The target is a nuclear transport factor 2 family protein from Kribbella.

Target sequence: MTATETLLELEDQLWRANREGDGSFYAHWLREDALAVSKYGIIDKAAAVPGIQANHSPYLRTPRTDEKVIIVDENTAVITYRVEVTVLLDGQEAQFPSYASTVWNNTSGDWRVVFHQQTAL

Starting nanobody binder, numbered sequentially along the chain: EVQLVESGGGLVQPGGSLTLSCAASGFTVSKFAMAWYRQAPGKKRELVAFIPTDGSTEYMDSVKGRFTISRDNAKNSVYLQMNSLRAEDTAVYYCAAILGFPNAYSWGQGTLVTVSS

A model of the two together, with the target as the first chain:
Amino acid sequence: MTATETLLELEDQLWRANREGDGSFYAHWLREDALAVSKYGIIDKAAAVPGIQANHSPYLRTPRTDEKVIIVDENTAVITYRVEVTVLLDGQEAQFPSYASTVWNNTSGDWRVVFHQQTAL
Amino acid sequence: EVQLVESGGGLVQPGGSLTLSCAASGFTVSKFAMAWYRQAPGKKRELVAFIPTDGSTEYMDSVKGRFTISRDNAKNSVYLQMNSLRAEDTAVYYCAAILGFPNAYSWGQGTLVTVSS
Repeated sequence: MTATETLLELEDQLWRANREGDGSFYAHWLREDALAVSKYGIIDKAAAVPGIQANHSPYLRTPRTDEKVIIVDENTAVITYRVEVTVLLDGQEAQFPSYASTVWNNTSGDWRVVFHQQTAL
Repeated sequence: EVQLVESGGGLVQPGGSLTLSCAASGFTVSKFAMAWYRQAPGKKRELVAFIPTDGSTEYMDSVKGRFTISRDNAKNSVYLQMNSLRAEDTAVYYCAAILGFPNAYSWGQGTLVTVSS
């Protein structure tokens, strides 16, 4: 698989782990200094792992569109996309779109997330 | 298991006040951003107010000066004080916790606020 194909698969698994509350994926694939930033503030790995493990929200779908992969160098890449989270609220579906960017780095030997930015639309 | 339970909704006259409460369990509210959203029938859910971990509050423009979000860490709860209520504030109000990376939302069941004479 190309680096681009590998990173797109990893991004898909990140969103699968988000939907499913899979804290083990986060514990492995986030670099120890990873940060996520949004209008809600900054979350580090120490908060994100237990946060996702405790999440029981009914996330139905998280499709991504307009995906682009920027190979910065042999160790660093940026993935950008639009994502639309669908949740079930009181028997009704609701959608929350965002633009997102994820920075992946492999200097530890494996690709790991170092940064994520999400901009709610 | 994360749970968010909203309460305090009801029928109120224009110009009136209500306090909404959100009791959280399964996580510590001070460690995550907390928010109130609302959804009127046939409308998209919209962010009303949020309180990040550092406590700096933010509000949508139409509620600034009328609504106040606050956090009580001892009760593991978040509140929305709503003053000077207007008909357009009529909606179901939802408490949300932003738990994840990417953002993962946990939602309560909602509490209905009706502003009507």

All structures and effects described here are computed predictions, and none has been confirmed by experiment.

The first step makes the substitution Y105→E in the binder's CDR3 and is predicted to diminish binding. The tyrosine lies against target Y40 and Y59, with a backbone hydrogen bond to Y59, whereas the glutamate variant cannot be placed reliably on the target. A charged carboxylate is probably a poor replacement for a ring between aromatic neighbours. The starting design remains the running best.

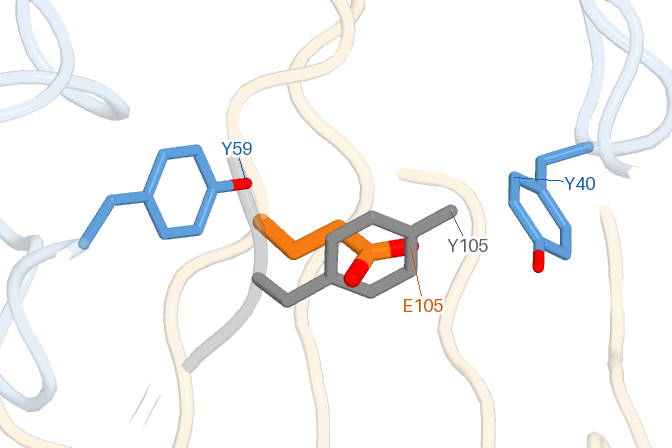
Y105→E is shown with the old side chain in gray, the new one in orange, and target Y40 and Y59 in blue. Only one of the repeated predictions is pictured each time, with dashes for its possible hydrogen bonds; the text counts only contacts that most of the models share.

A104→S, also in CDR3, is expected to enhance affinity. The alanine only grazes target N18, I52, N55 and Y59, while the serine forms a hydrogen bond to N55. A hydroxyl appears to suit these largely polar surroundings, supplying a bonding partner with little extra bulk. S104 is carried forward.

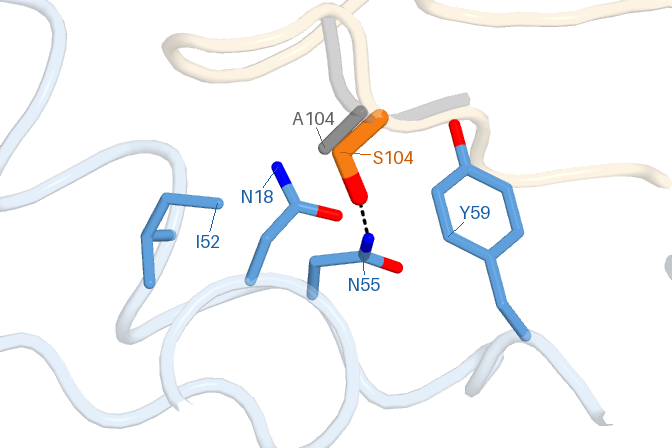
A104→S is shown with target N18, I52, N55 and Y59.

For the CDR3 combination G100→V, N103→S and S106→G, the predicted effect is negative. In the running best, N103 hydrogen bonds to target S38 and rests against Q118, while binder G100 and S106 make only marginal contact. The variant yields no dependable binding pose. Shortening N103 may cost its polar contacts, but its share cannot be separated from the other substitutions, and none is kept.

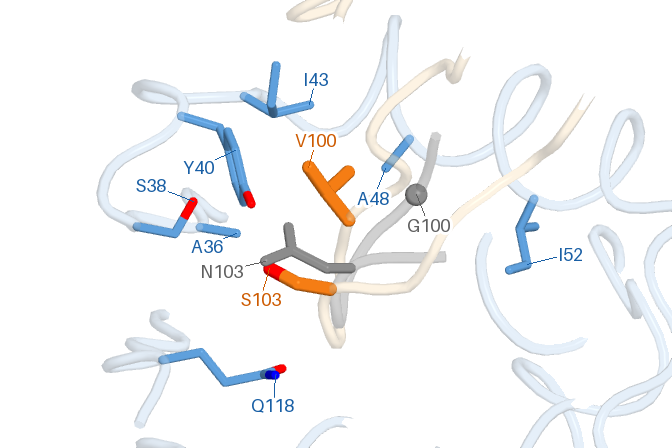
N103→S and G100→V are shown with target residues including S38, I43, I52 and Q118.

Together, I98→L, G100→S and S104→Q in CDR3 are expected to reduce affinity. L98 retains target Y40 and adds I43, S100 hydrogen bonds to the backbone of target A48, and Q104 bonds to target N18, N55 and Y59. Binder F32 loses its contact with target G51. These mostly favorable-looking changes do not explain the result, and the running best stands.

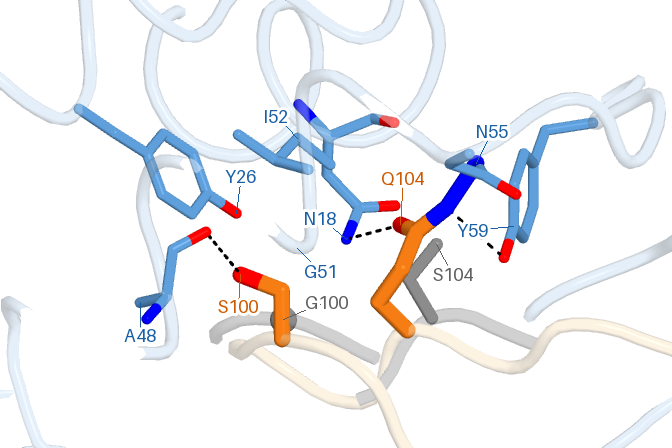
S104→Q and G100→S appear with target residues including N18, A48, N55 and Y59.

A step joining A33→M in CDR1 with F101→D and S104→A in CDR3 is predicted to diminish binding sharply. Beforehand, A33 touches target Y40, F101 sits among target L30, A36, A48 and H116, and S104 bonds to target N55. Afterwards, no trustworthy pose emerges. Placing a charge in a largely nonpolar pocket is a plausible cause, although the step also enlarges A33 and undoes the earlier serine gain. The set is discarded.

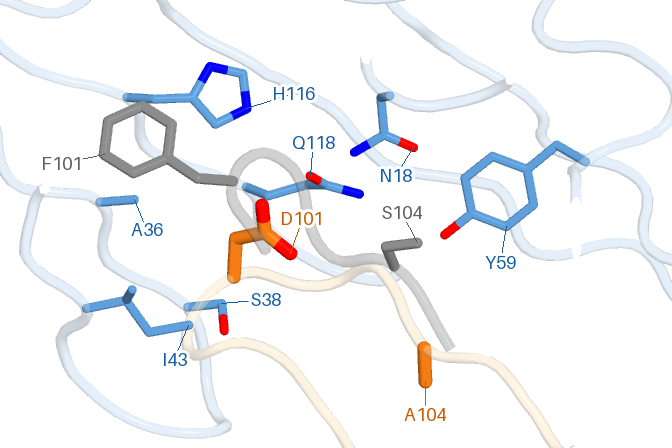
F101→D and S104→A are shown with the variant laid onto the earlier design's pose, near target N18, A36, Y59 and H116.

On its own, G100→S is predicted to boost binding. Glycine scarcely reaches target I43 and I52, but serine hydrogen bonds to the backbone of target A48 and fits against A48, G51 and I52, all in a helix. Elsewhere, binder T53 gains a backbone-to-backbone bond with target Y40, and binder N103 gains bonds to target S98 and Q118. The small polar side chain seems to help seat the loop, and its earlier setback probably arose from the accompanying substitutions. S100 joins the running best.

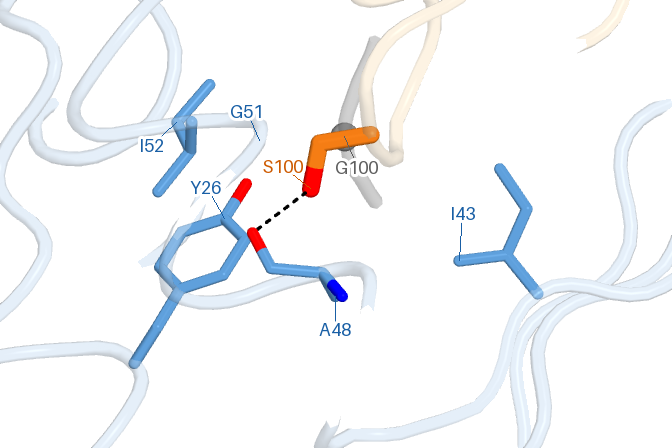
G100→S is shown with target Y26, I43, A48, G51 and I52.

The predicted effect of K31→R and F32→Y in CDR1, with P52→T in CDR2, is positive. K31 has no stable target contact, whereas R31 bonds to the backbone of target A46 and leans on A47. F32 only brushes target A47, while Y32 bonds to its backbone and lies against I43, A47 and G51. T52 keeps the proline's contact with target Y40, and binder S100 loses target G51. New hydrogen bond donors facing the helix plausibly account for the gain, though no substitution is isolated. All three are carried forward.

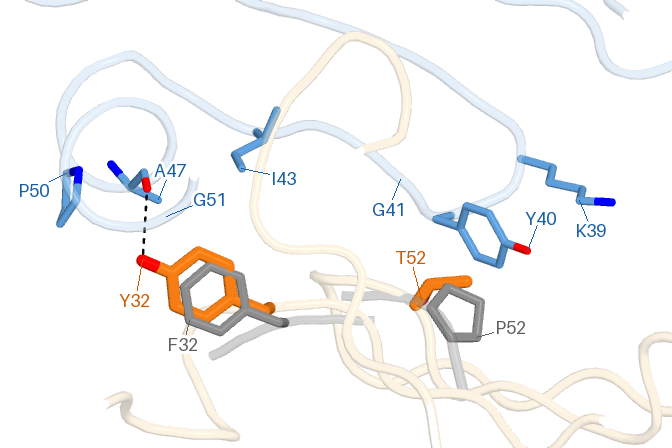
F32→Y and P52→T appear with target residues including Y40, I43, A47 and G51.

Back in CDR3, S100→W is expected to reduce affinity. Tryptophan gives up the hydrogen bond to target A48 and spreads across a nonpolar patch that includes target L30, A36 and H116, which binder F101 already occupies. F101 loses target L30, binder Y32 loses target I43, and binder Y37 loses its bond to target Y40. The large ring likely competes with its neighbours, and serine stays.

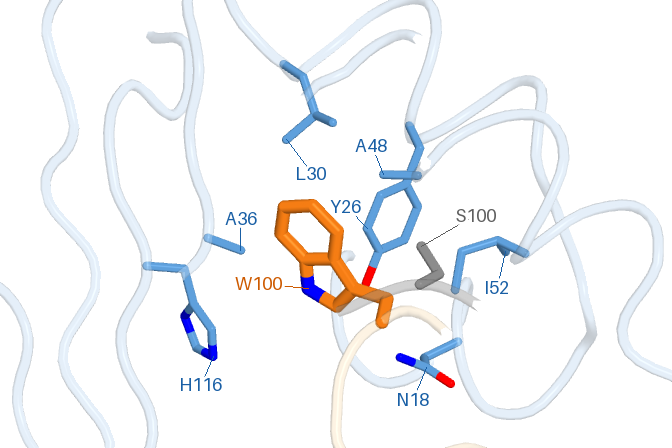
S100→W is shown with target residues including Y26, L30, A48 and H116.

Combining F50→S in CDR2 with I98→L and N103→K in CDR3 has a strongly negative predicted effect. F50 covers target K39 and Y40, while serine hardly reaches Y40. L98 still contacts target Y40, but K103 lacks the asparagine's bond to target S38 and its packing against Y40. Binder T53 also loses its backbone bond to that tyrosine. A looser hold around target Y40 is the likely cost, and the running best is unchanged.

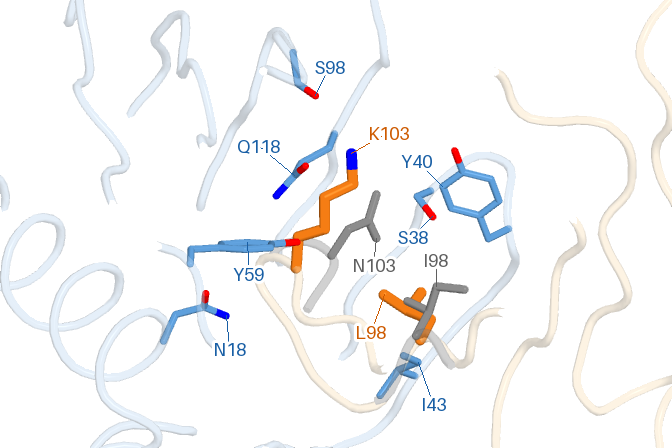
N103→K and I98→L appear with target residues including S38, Y40 and Q118.

The CDR3 substitutions F101→N, P102→L and S104→W are predicted to diminish binding. In the running best, F101 fills its nonpolar pocket, P102 rests on target W15, N18 and H116, and S104 now bonds to target N18. The variant binds in a shifted pose, with the N101 backbone bonded to target Y59, L102 against target V87 and F96, and W104 against target S57 and L89. A new salt bridge from binder R31 to target D44 apparently fails to compensate for the displaced loop. None is retained.

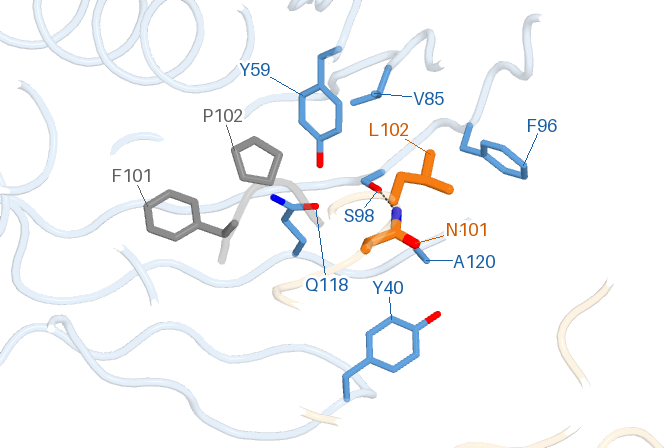
F101→N and P102→L are shown with the old binder laid onto the new pose, near target Y40, Y59 and F96.

P102→R, N103→G and S104→R, consecutive in CDR3, leave predicted binding about the same. R102 keeps the proline's neighbours and adds a salt bridge to target E11, and R104 reaches the backbone of target N18 and R19. However, G103 gives up target S38 and Q118, and binder S100 and Y37 lose their bonds to target A48 and Y40, respectively. Gains and losses may cancel, and the running best stays in place.

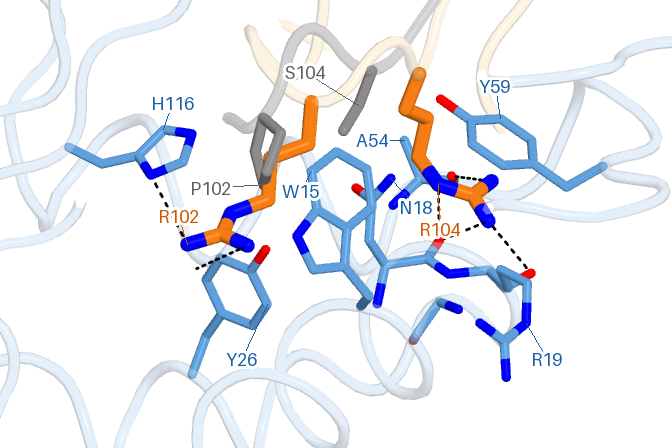
P102→R and S104→R appear with target residues including W15, N18, R19 and Y59.

Affinity is expected to fall steeply with I98→W, S100→Q and P102→L in CDR3. W98 still meets target Y40, Q100 keeps target I52 but loses the bond to A48, and L102 occupies the proline's site without its backbone bond to target N18. Hydrogen bonds from binder Y37 to target Y40 and from binder F101 to target Y26 also disappear. Several enlarged side chains may distort the loop together, and the variant is dropped.

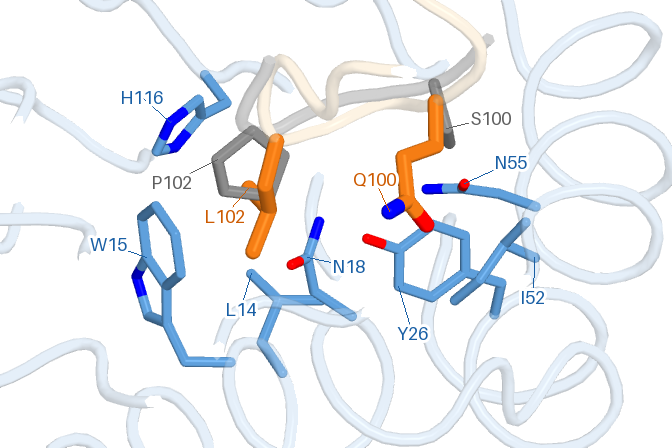
P102→L and S100→Q are shown with target residues including W15, N18, I52 and H116.

The single substitution P102→N has a negative predicted effect. Asparagine stays against target W15 and N18 and bonds to Y26 and Y59, but loses the H116 contact and the backbone bond to N18. Binder S100 trades target A48 for N18, and binder F101 loses its backbone bond to target Y26. Proline's rigid ring probably holds this stretch of CDR3 in a favorable shape, and it is kept.

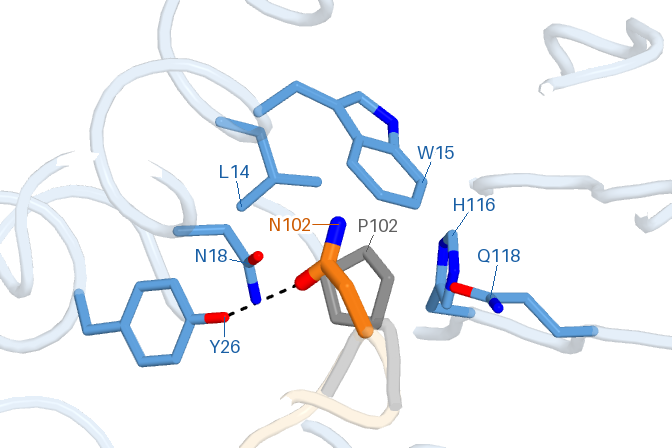
P102→N is shown with target residues including W15, N18, Y26 and H116.

Made alone, P102→R is predicted to diminish binding. Arginine forms the salt bridge to target E11 and hydrogen bonds to Y26 and Y81. As with asparagine, though, binder S100 and F101 lose their bonds to target A48 and Y26. The added polar contacts seem not to repay the disturbance to the loop, which suggests that the changes at binder positions 103 and 104 offset this cost in the earlier combination. Proline remains.

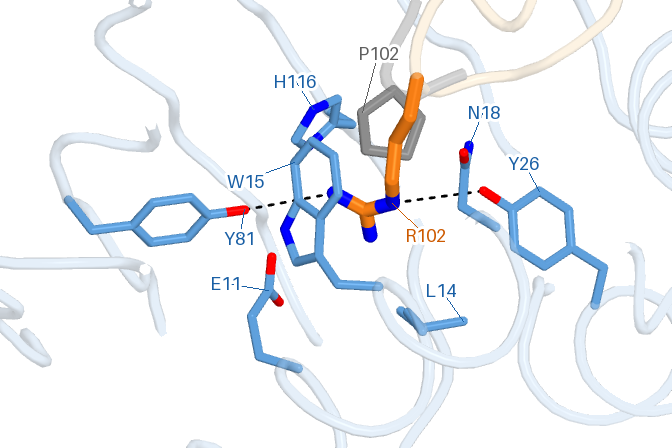
P102→R appears with target residues including E11, W15, Y26 and Y81.

I98→M in CDR3 is expected to leave affinity essentially unchanged. Both side chains lie against target Y40, so either hydrophobic residue appears able to provide this contact. The running best keeps isoleucine.

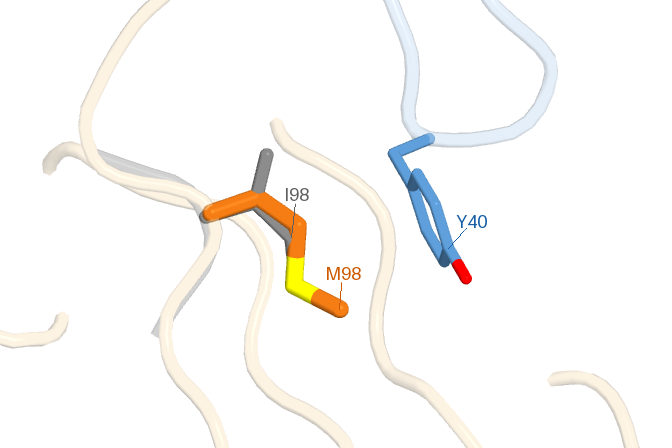
I98→M is shown beside target Y40.

In CDR1, Y32→W is expected to reduce affinity. Tryptophan retains target A47 and G51 but loses I43 and the hydrogen bond to the A47 backbone, while binder E1 gains a contact with target H56. Tyrosine likely fits better because it pairs a ring with a well-placed hydroxyl, and it is retained.

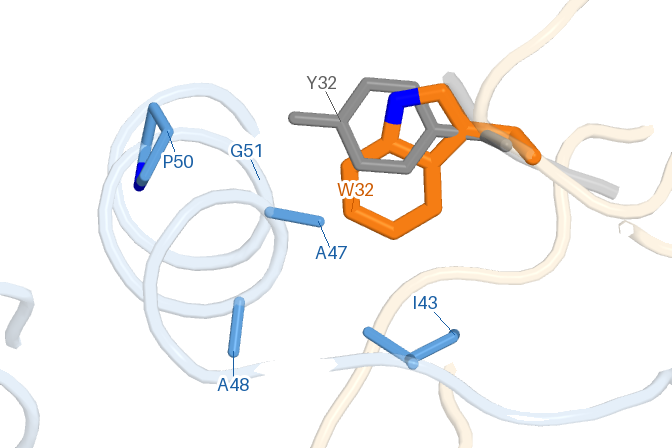
Y32→W is shown with target I43, A47, A48, P50 and G51.

For F101→R in CDR3, the predicted effect is negative. The pose shifts, and arginine leaves the phenylalanine's pocket to touch target W15 and V85 and bond to Q118. Binder Y32, Y37 and R45 lose contacts with target I43, Y40 and L89, respectively. This is consistent with a pocket that prefers a nonpolar ring to a charged group. F101 stays.

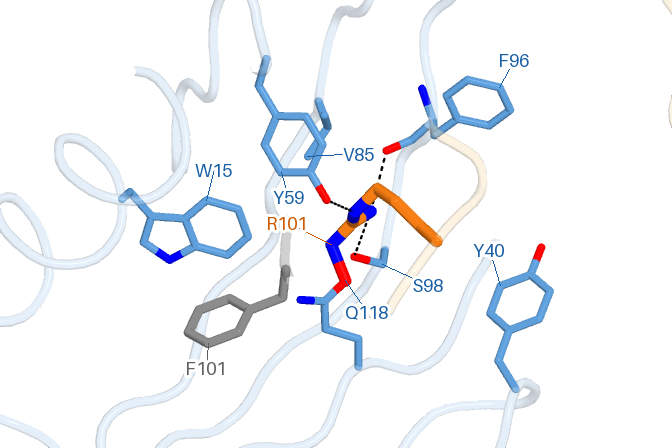
F101→R is shown with the old binder laid onto the new pose, near target W15, V85 and Q118.

S100→Y in CDR3 is predicted to diminish binding. Tyrosine forfeits the serine's hydrogen bond to target A48 and its packing against A48 and I52, and only skims target A36 and I43. Binder Y105 also loses a backbone bond to target N55. As with tryptophan, a large ring seems ill suited here, and the substitution is not kept.

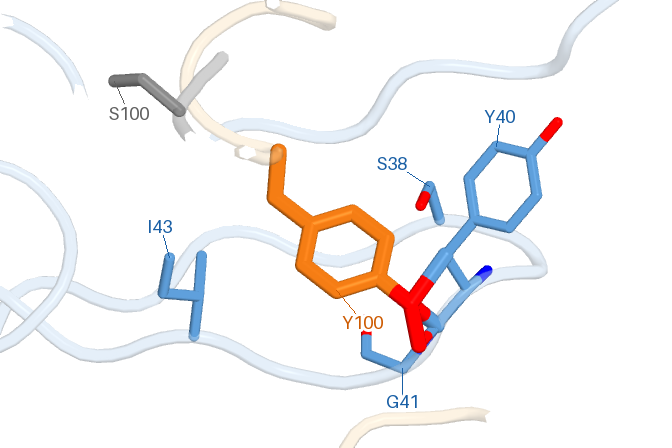
S100→Y is shown with the old binder laid onto the new pose, near target S38, Y40, G41 and I43.

T52→I in CDR2, with P102→R and S104→P in CDR3, is expected to reduce affinity greatly. I52 still contacts target Y40 and R102 again pairs with target E11, but P104 lacks the serine's bond to target N18. Binder T53 loses its bonds to target Y40 and I42, and binder Y32 loses target G51. Since R102 alone is less damaging, the other substitutions probably add to the loss, perhaps by straining their loops. The running best stands.

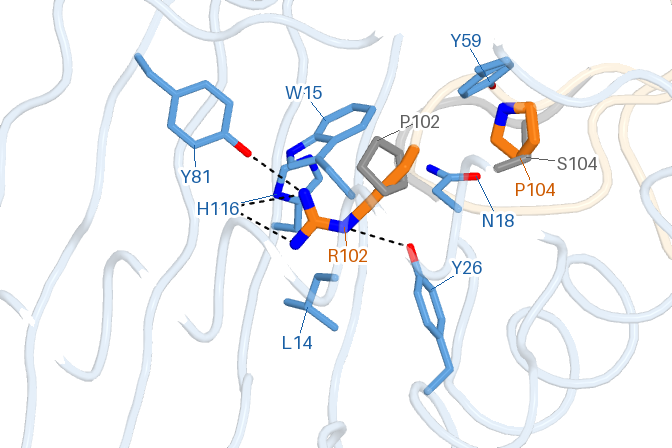
P102→R and S104→P appear with target residues including W15, N18, Y26 and Y59.

The overall best design carries K31→R, F32→Y, P52→T, G100→S and A104→S. It is predicted to bind far better than the starting design, with moderate confidence in the modelled interface.

Final sequence: EVQLVESGGGLVQPGGSLTLSCAASGFTVSRYAMAWYRQAPGKKRELVAFITTDGSTEYMDSVKGRFTISRDNAKNSVYLQMNSLRAEDTAVYYCAAILSFPNSYSWGQGTLVTVSS

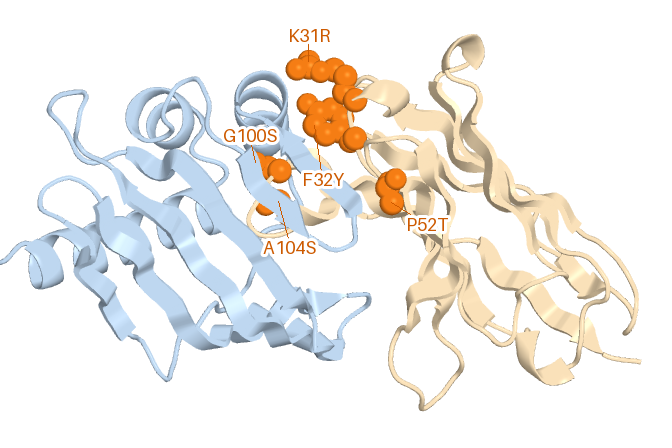
The whole final complex is shown with the target in pale blue, the binder in pale orange, and side chains that differ from the start as orange spheres.

The predictions favor a binder whose CDR3 combines ring-shaped anchors with small polar residues. Binder F101 fills the pocket formed by target L30, A36, I43, A48 and H116, and a rigid P102 sits against target W15 and N18. Binder N103 bonds to target S38, and an aromatic Y105 engages target Y40 and Y59. Serine is favored at binder positions 100 and 104, where it bonds to target A48 and N18 with little bulk.

Target Y40 is the other centre of the modelled interface, surrounded by binder A33, Y37, F50, T52, T53 and I98, the last of which tolerates methionine. In CDR1, the predictions favor tyrosine over tryptophan at position 32, alongside R31, with both bonding to the target's helical backbone. Framework R45, Y94 and W107 add contacts around target L89, D90 and F96, although these binder positions are not varied.

The predictions disfavor large rings at binder position 100, charges at 101 or 105, replacement of P102 on its own, and combinations that loosen the hold on target Y40. Extra contacts, even a salt bridge, bring no expected gain in affinity when they displace the hydrogen bonds that already seat CDR3.